The target was a winged helix-turn-helix transcriptional regulator from Methanolobus vulcani, possibly just one domain of it. The site was mostly helical, taking in M6, Q9, F10 and F13 near the N-terminus and Y87, Y88 and M91 further along, with loop residues such as N61 and D78 alongside. None of these binders was made or assayed, so every structure and outcome here is a prediction.

Target sequence: MKSTFMEKQFNTFLDALNNETRIKMLKIICENSMHISQIARELNVSVPVVSKHAAILEDANLISRKVFGKSHVLSVKDKNVLSNTVYYNDMVYNEREKYSNIRISEDYSKVYSTIQRLMSA

Starting nanobody, numbered sequentially rather than by an antibody scheme: QVQLQESGGGLVQAGGSLRLSCAASGRTSSILVMGWFRKAPGKEREFVAAIILFINNTYYADSVKGRFAFSRDNAKNTVYLQMNSLKPEDTAVYYCVANSGLIDSPYSSGSYDYWGQGTQVTVSS

The two are predicted to dock like this:
Amino acid sequence: MKSTFMEKQFNTFLDALNNETRIKMLKIICENSMHISQIARELNVSVPVVSKHAAILEDANLISRKVFGKSHVLSVKDKNVLSNTVYYNDMVYNEREKYSNIRISEDYSKVYSTIQRLMSA
Amino acid sequence: QVQLQESGGGLVQAGGSLRLSCAASGRTSSILVMGWFRKAPGKEREFVAAIILFINNTYYADSVKGRFAFSRDNAKNTVYLQMNSLKPEDTAVYYCVANSGLIDSPYSSGSYDYWGQGTQVTVSS
């Protein structure tokens, strides 16, 4: 099966979101820009782990970084990134016959269900 | 089934700024990609910028990188093109474009089924 430009873009995006810690990071950064050490404390994980995940999110163009001396402050590029991901899943499901010849990563439903679980209130 | 309405064009001095708006109406829930093309007299239509709406991947022509930027208002189905440091060479009719299906290239005018009527941008020296 031939990979399309759009499939590649969506699958790169979904791969970056295919990790519960990265989704949790996006959720809290969407509320406020945060220093990496604050994110580590909020999520009860080490600073090196947060830094590794931040690099993955930055490479996927989901966050930006500002450096103030040794301080790294992370911000989301789109405050609606998680809600947009849920909306895209609903669109793909409702229009699936239209997209049936285009392969989207099988992990999308896993990403979607993780986002829904973490954002339910 | 999708209508696009541009606004925000006008006359501006070189070095100035404009913000173009494109409001989508009709069956907008299926729009995956929006963008801008421009047409100057005596020239072919030229790609300016595009955005994949749900993942916010943006693409810019080399001639506008660093000067033009997308933003969007999800609540209004509206995208904006902020145009800074405008040059006389940016003078053109700017067309909002969109596609509801998947595309193979954001750079090709043939990728886009929906086109607005255009808004004139004139940059004087």
């Amino acid at each position: 099966m031939k990979s399309t430009f759009m499939e590649k873009q969506f699958n790169t995006f979904l791969d970056a979101l295919n990790n519960e810690t990265r989704i949790k990071m996006l959720k809290i950064i969407c509320e406020n820009s945060m220093h990496i050490s604050q994110i580590a404390r909020e999520l009860n994980v080490s600073v090196p782990v947060v830094s590794k995940h931040a690099a993955i999110l930055e490479d996927a163009n989901l966050i930006s970084r500002k450096v103030f001396g040794k301080s790294h402050v992370l911000s989301v590029k789109d405050k609606n990134v998680l809600s947009n991901t849920v909306y895209y899943n609903d669109m793909v499901y409702n229009e699936r016959e239209k997209y049936s010849n285009i392969r989207i990563s099988e992990d999308y439903s896993k990403v979607y269900s993780t986002i829904q679980r973490l954002m339910s209130a | 089934q999708v209508q696009l309405q541009e606004s925000g064009g006008g006359l501006v001095q070189a070095g100035g700024s404009l913000r173009l708006s494109c409001a989508a109406s009709g069956r907008t829930s299926s729009i995956l990609v929006m963008g801008w093309f421009r047409k100057a007299p005596g020239k072919e239509r030229e790609f300016v910028a595009a955005i994949i709406l749900f993942i916010n991947n943006t693409y810019y022509a080399d001639s506008v990188k660093g000067r033009f930027a997308f933003s969007r208002d999800n609540a209004k189905n509206t995208v904006y093109l902020q145009m800074n440091s405008l040059k006389p060479e940016d003078t053109a009719v700017y067309y909002c474009v969109a596609n509801s299906g998947l595309i193979d290239s954001p750079y090709s005018s043939g990728s886009y089924d929906y086109w607005g009527q255009g808004t004139q941008v004139t940059v004087s020296s």

Each candidate was built from, and compared with, the best design so far, which I'll call the template. All mutations were in the nanobody.

The first candidate, I52L/L102I, ranked worse. In the template, I52 in CDR2 and L102 in CDR3 both lay against target M6 and F10. The candidate could not be placed reliably on the target, so there were no new contacts to compare. Moving a side-chain branch may have spoiled the fit.

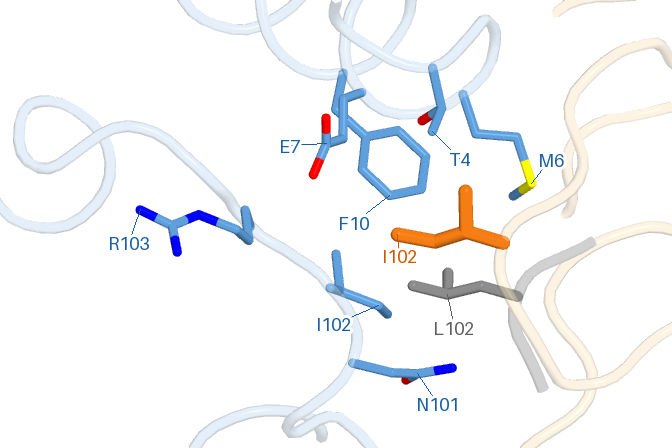
L102I near target M6, E7 and F10, with the old side chain gray, the new one orange and target residues blue. Dashes in these pictures mark polar contacts in a single prediction; the text follows the consensus of the predictions, so the two can differ.

I52Q/F54Q, both in CDR2, left the ranking about level. Q52 hydrogen-bonded to the target's M6 backbone, while Q54 gave up the phenylalanine's contacts with Y87 and M91, met F10 and bonded to Y99. Binder N57 and Y59 lost their bonds to target Q9. Gains and losses may have cancelled, and the template stayed.

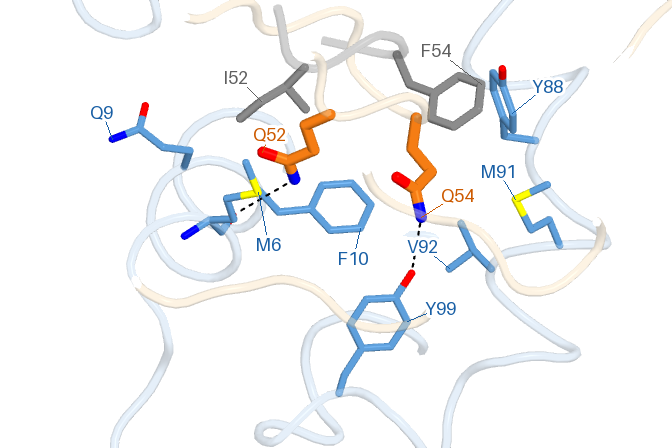
I52Q/F54Q among target M6, Q9, F10, Y88 and Y99.

S29P/Y59K was predicted to weaken binding. S29 in CDR1 had only grazed the target, whereas Y59 in CDR2 had rested on target F5 and hydrogen-bonded to Q9. No dependable model of the complex emerged. Losing the tyrosine was a plausible cause, though proline could also have distorted CDR1.

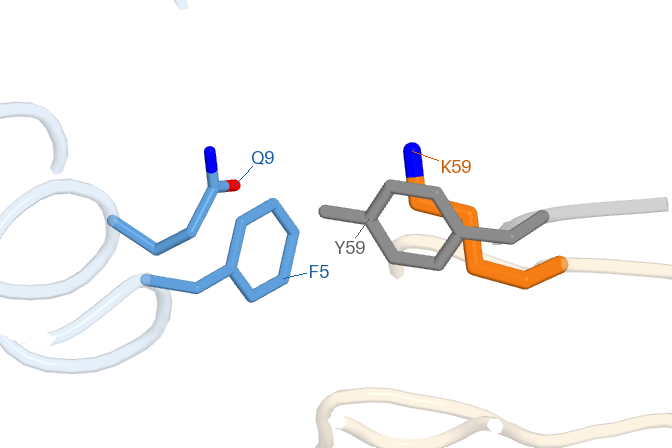
Y59K beside target F5 and Q9.

S29R/I55N ranked better and became the template. The longer R29 settled against target Y87. In CDR2, I55 had leaned on target Q9, F10 and F13; N55 instead hydrogen-bonded to Q9 and, through the backbone, to N61. Binder F54 picked up M6 and Q9, and N57 bonded to N61, although N56 lost its bond to D78. An amide seemed to suit this polar edge, but the two mutations could not be credited separately.

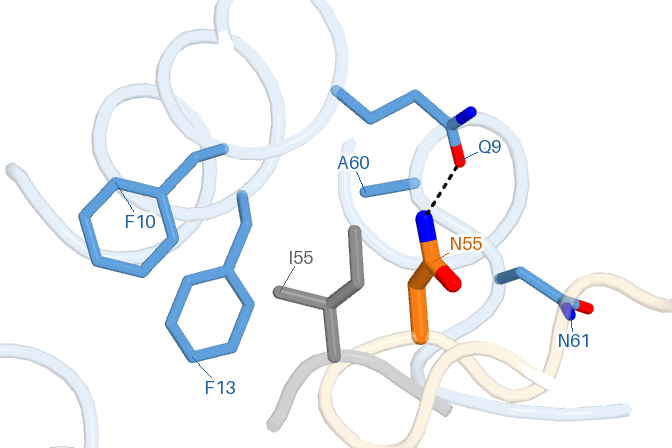
I55N with target Q9, F10, F13 and N61.

With I103H/P106N in CDR3, the ranking got worse. I103 had sat on target M6 and P106 on F5, and both replacements merely brushed those residues. These greasy target side chains probably preferred nonpolar partners.

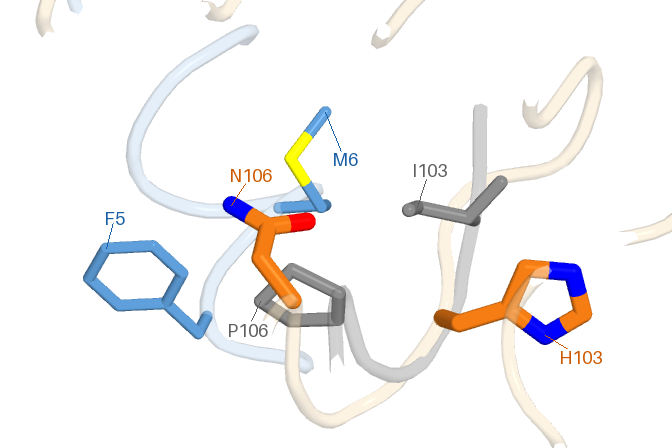
I103H/P106N next to target F5 and M6.

N55Y/G101L was predicted to weaken binding by a large margin. Y55 reached target F13 and A60 and kept the backbone bond to N61, but both it and binder N57 lost their bonds to Q9. In CDR3, L101 met target E95 and K98, where glycine had hardly made contact. The added bulk apparently did not pay for the lost hydrogen bonds, and replacing glycine may also have strained the loop.

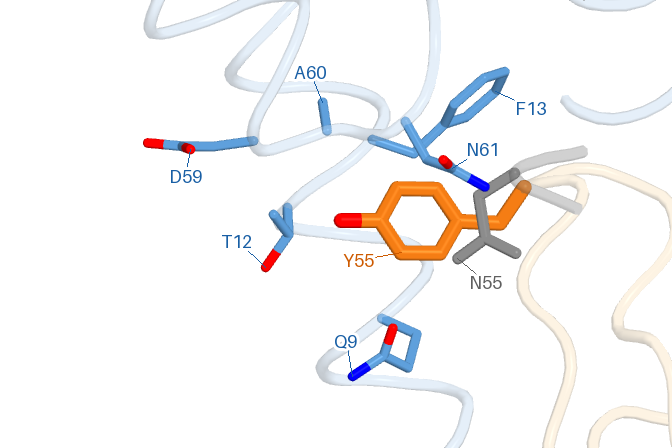
N55Y near target Q9, F13, A60 and N61.

Next came L53V/T58I in CDR2, which ranked better and was carried forward. Position 53 only skimmed target Y88 before and after, and position 58 had no lasting contact in either form. Elsewhere, binder L102 gained target M91 and N57 lost its bond to N61. The contacts did not really explain the improvement.

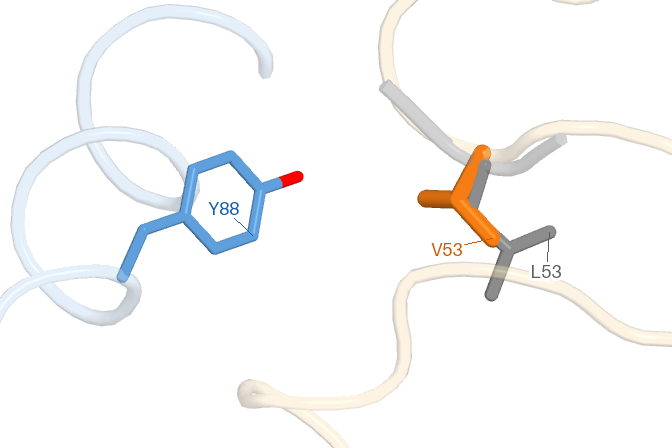
L53V beside target Y88.

L32A/L102I ranked worse than this new template. In CDR1, L32 had bridged target Y88 and M91, but alanine reached only M91. I102 kept target M6, F10 and M91, lost E7, and touched Y99 through a backbone hydrogen bond instead of packing. Thinner coverage of the hydrophobic surface was the likely cost.

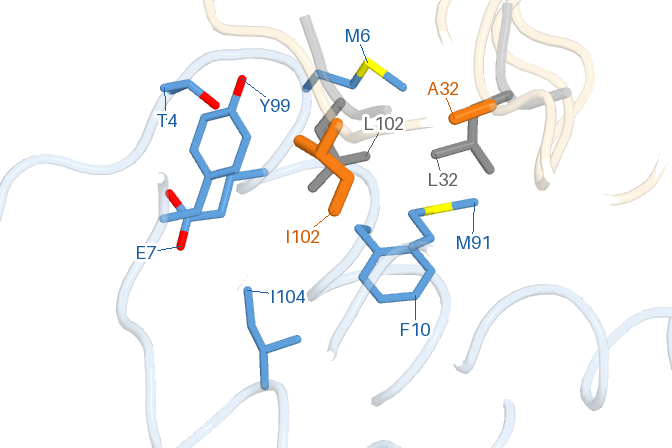
L32A/L102I among target M6, E7, F10, M91 and Y99.

Weaker binding was also predicted for R29H/N56I. R29 had both lain along target Y87 and hydrogen-bonded to it, and histidine kept only the packing. In CDR2, I56 remained marginal near target N61, K77 and D78, a polar setting with little to offer an isoleucine.

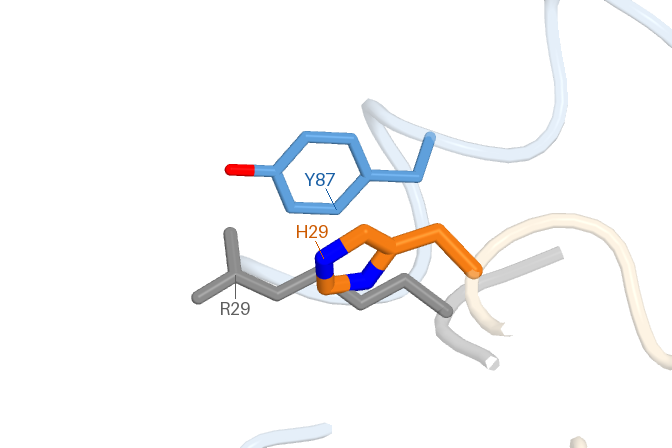
R29H against target Y87.

N56S/L102F was predicted to strengthen binding and took over as the template. S56 stayed peripheral, like the asparagine before it. F102 retained target M6, E7, F10 and M91, exchanged Y99 for E95 and I104, and added a backbone hydrogen bond to E95. Binder L32 also gained M6, and N57 recovered its bond to N61. The ring plausibly filled this hydrophobic hollow more fully, although it was never tried alone.

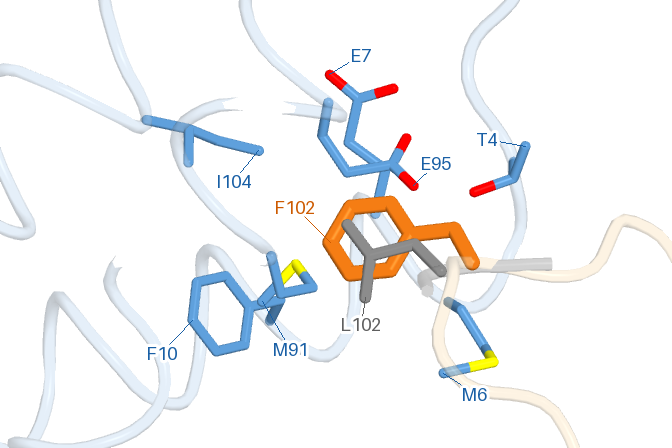
L102F surrounded by target M6, E7, F10, M91, E95 and I104.

The Y59K/S105R candidate ranked worse. Lysine preserved neither the tyrosine's packing on target F5 nor its bond to Q9, and position 105 in CDR3 made no persistent contact as serine or arginine. A useful ring had apparently been traded for charges without partners.

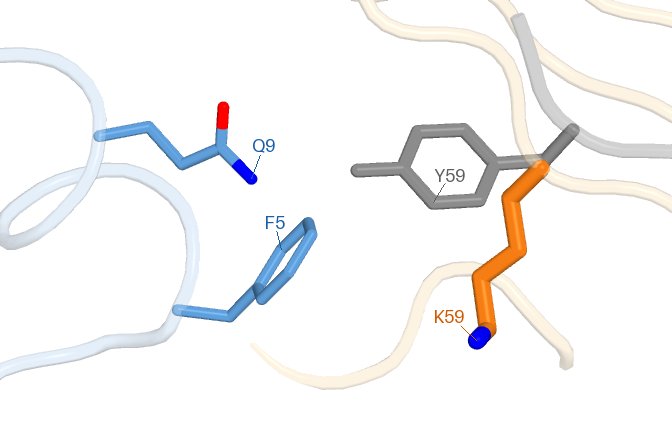
Y59K with target F5 and Q9.

For R27Y/I103W, the prediction was weaker binding. R27 in CDR1 had formed a salt bridge with target D90, which the uncharged tyrosine only grazed. W103 touched target M6 alone, where isoleucine had covered F5 too. Binder I52 also lost F5 and Y59 lost its Q9 bond, suggesting that the bulky indole disturbed its neighbors.

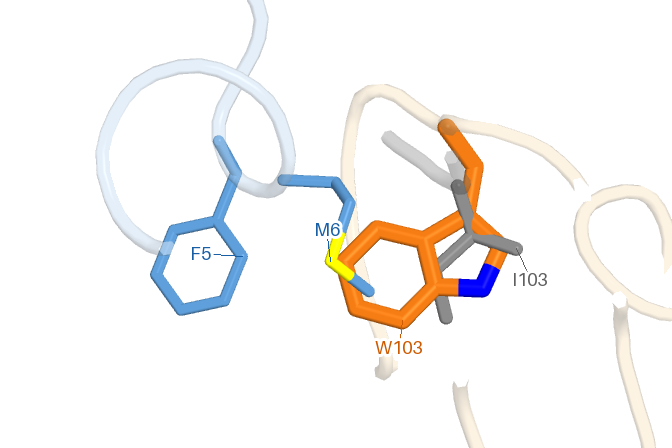
I103W near target F5 and M6.

F54P/N55S ranked far worse. By then F54 was nestled among target M6, Q9, F10, F13 and Y88, with N55 bonded to Q9 and N61. The candidate had no trustworthy bound arrangement. Proline removed the ring and may have bent CDR2, while serine may have been too short to replace the amide.

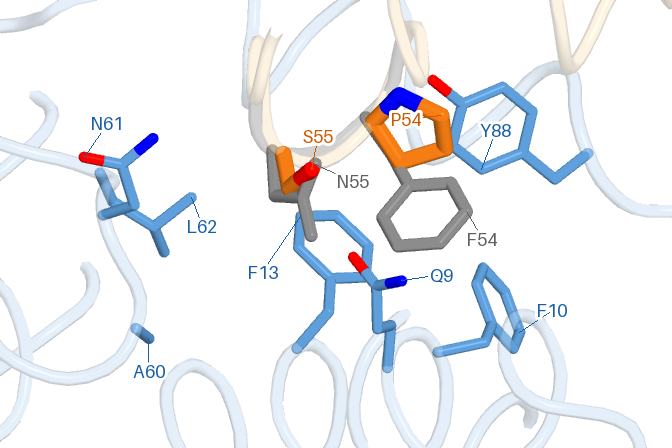
F54P/N55S laid onto the template's pose, near target Q9, F10, F13, N61 and Y88.

The more conservative R27K/F54M was predicted to weaken binding as well. Lysine kept the charge but did not hold on to target D90. M54 retained only target F10 and F13, so a flexible thioether seemed unable to span the surface the ring had covered.

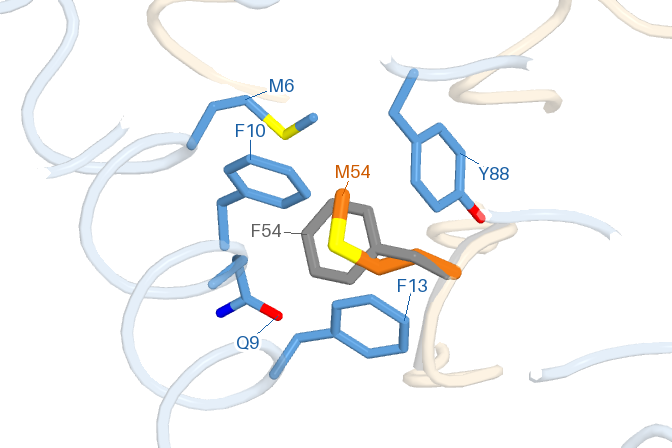
F54M among target M6, Q9, F10, F13 and Y88.

L32N/Y59F ranked worse. N32 kept target M91 but lost M6 and Y88, as might be expected of a polar group on a hydrophobic patch. F59 still rested on target F5 but had no hydroxyl to offer Q9.

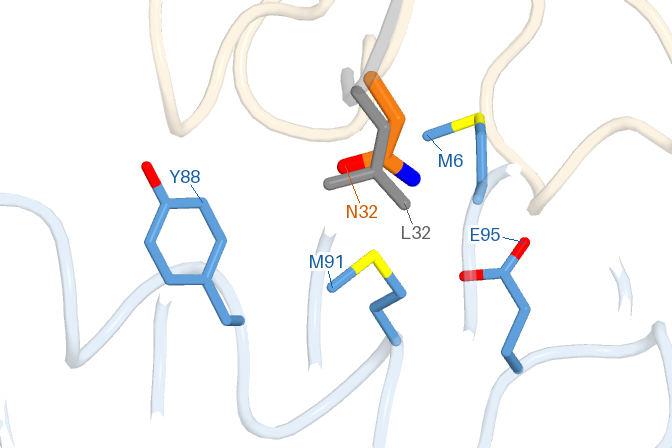
L32N beside target M6, Y88 and M91.

The overall best was therefore the template carrying S29R/L53V/I55N/N56S/T58I/L102F. It ranked far better than the starting nanobody, and its interface was predicted with confidence.

Final sequence: QVQLQESGGGLVQAGGSLRLSCAASGRTRSILVMGWFRKAPGKEREFVAAIIVFNSNIYYADSVKGRFAFSRDNAKNTVYLQMNSLKPEDTAVYYCVANSGFIDSPYSSGSYDYWGQGTQVTVSS

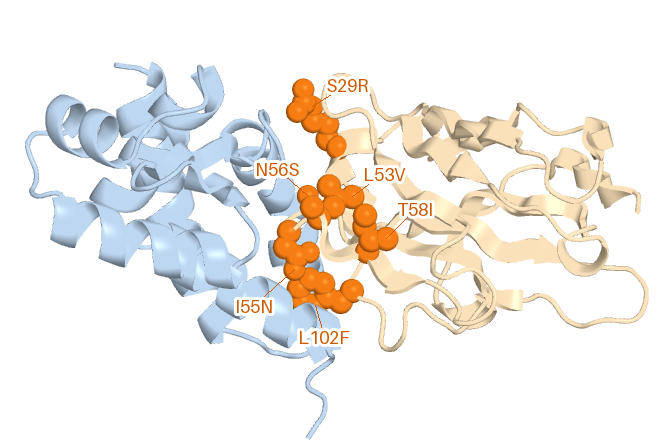
The final complex, with the target pale blue, the nanobody pale orange and side chains that differ from the start as orange spheres.

The predictions favored covering the target's hydrophobic patch (F5, M6, F10, F13, Y88 and M91) with well-fitted nonpolar side chains: phenylalanine at binder 54 and 102, leucine at 32, isoleucine at 52 and 103, and proline at 106. Around that patch they favored specific polar partners: binder N55 and N57 for target Q9 and N61, Y59 for both F5 and Q9, R27 for D90 and R29 for Y87. Framework R72 and N74 also met the target's K77 and D78 loop.

Because mutations came in pairs, these preferences were inferences, and glutamines at 52 and 54 were tolerated together in the starting design. With that caveat, the predictions argued against proline or methionine at 54, isoleucine at 102, small or polar residues at 32, large rings at 55 or 103, and replacing Y59 or either CDR1 arginine.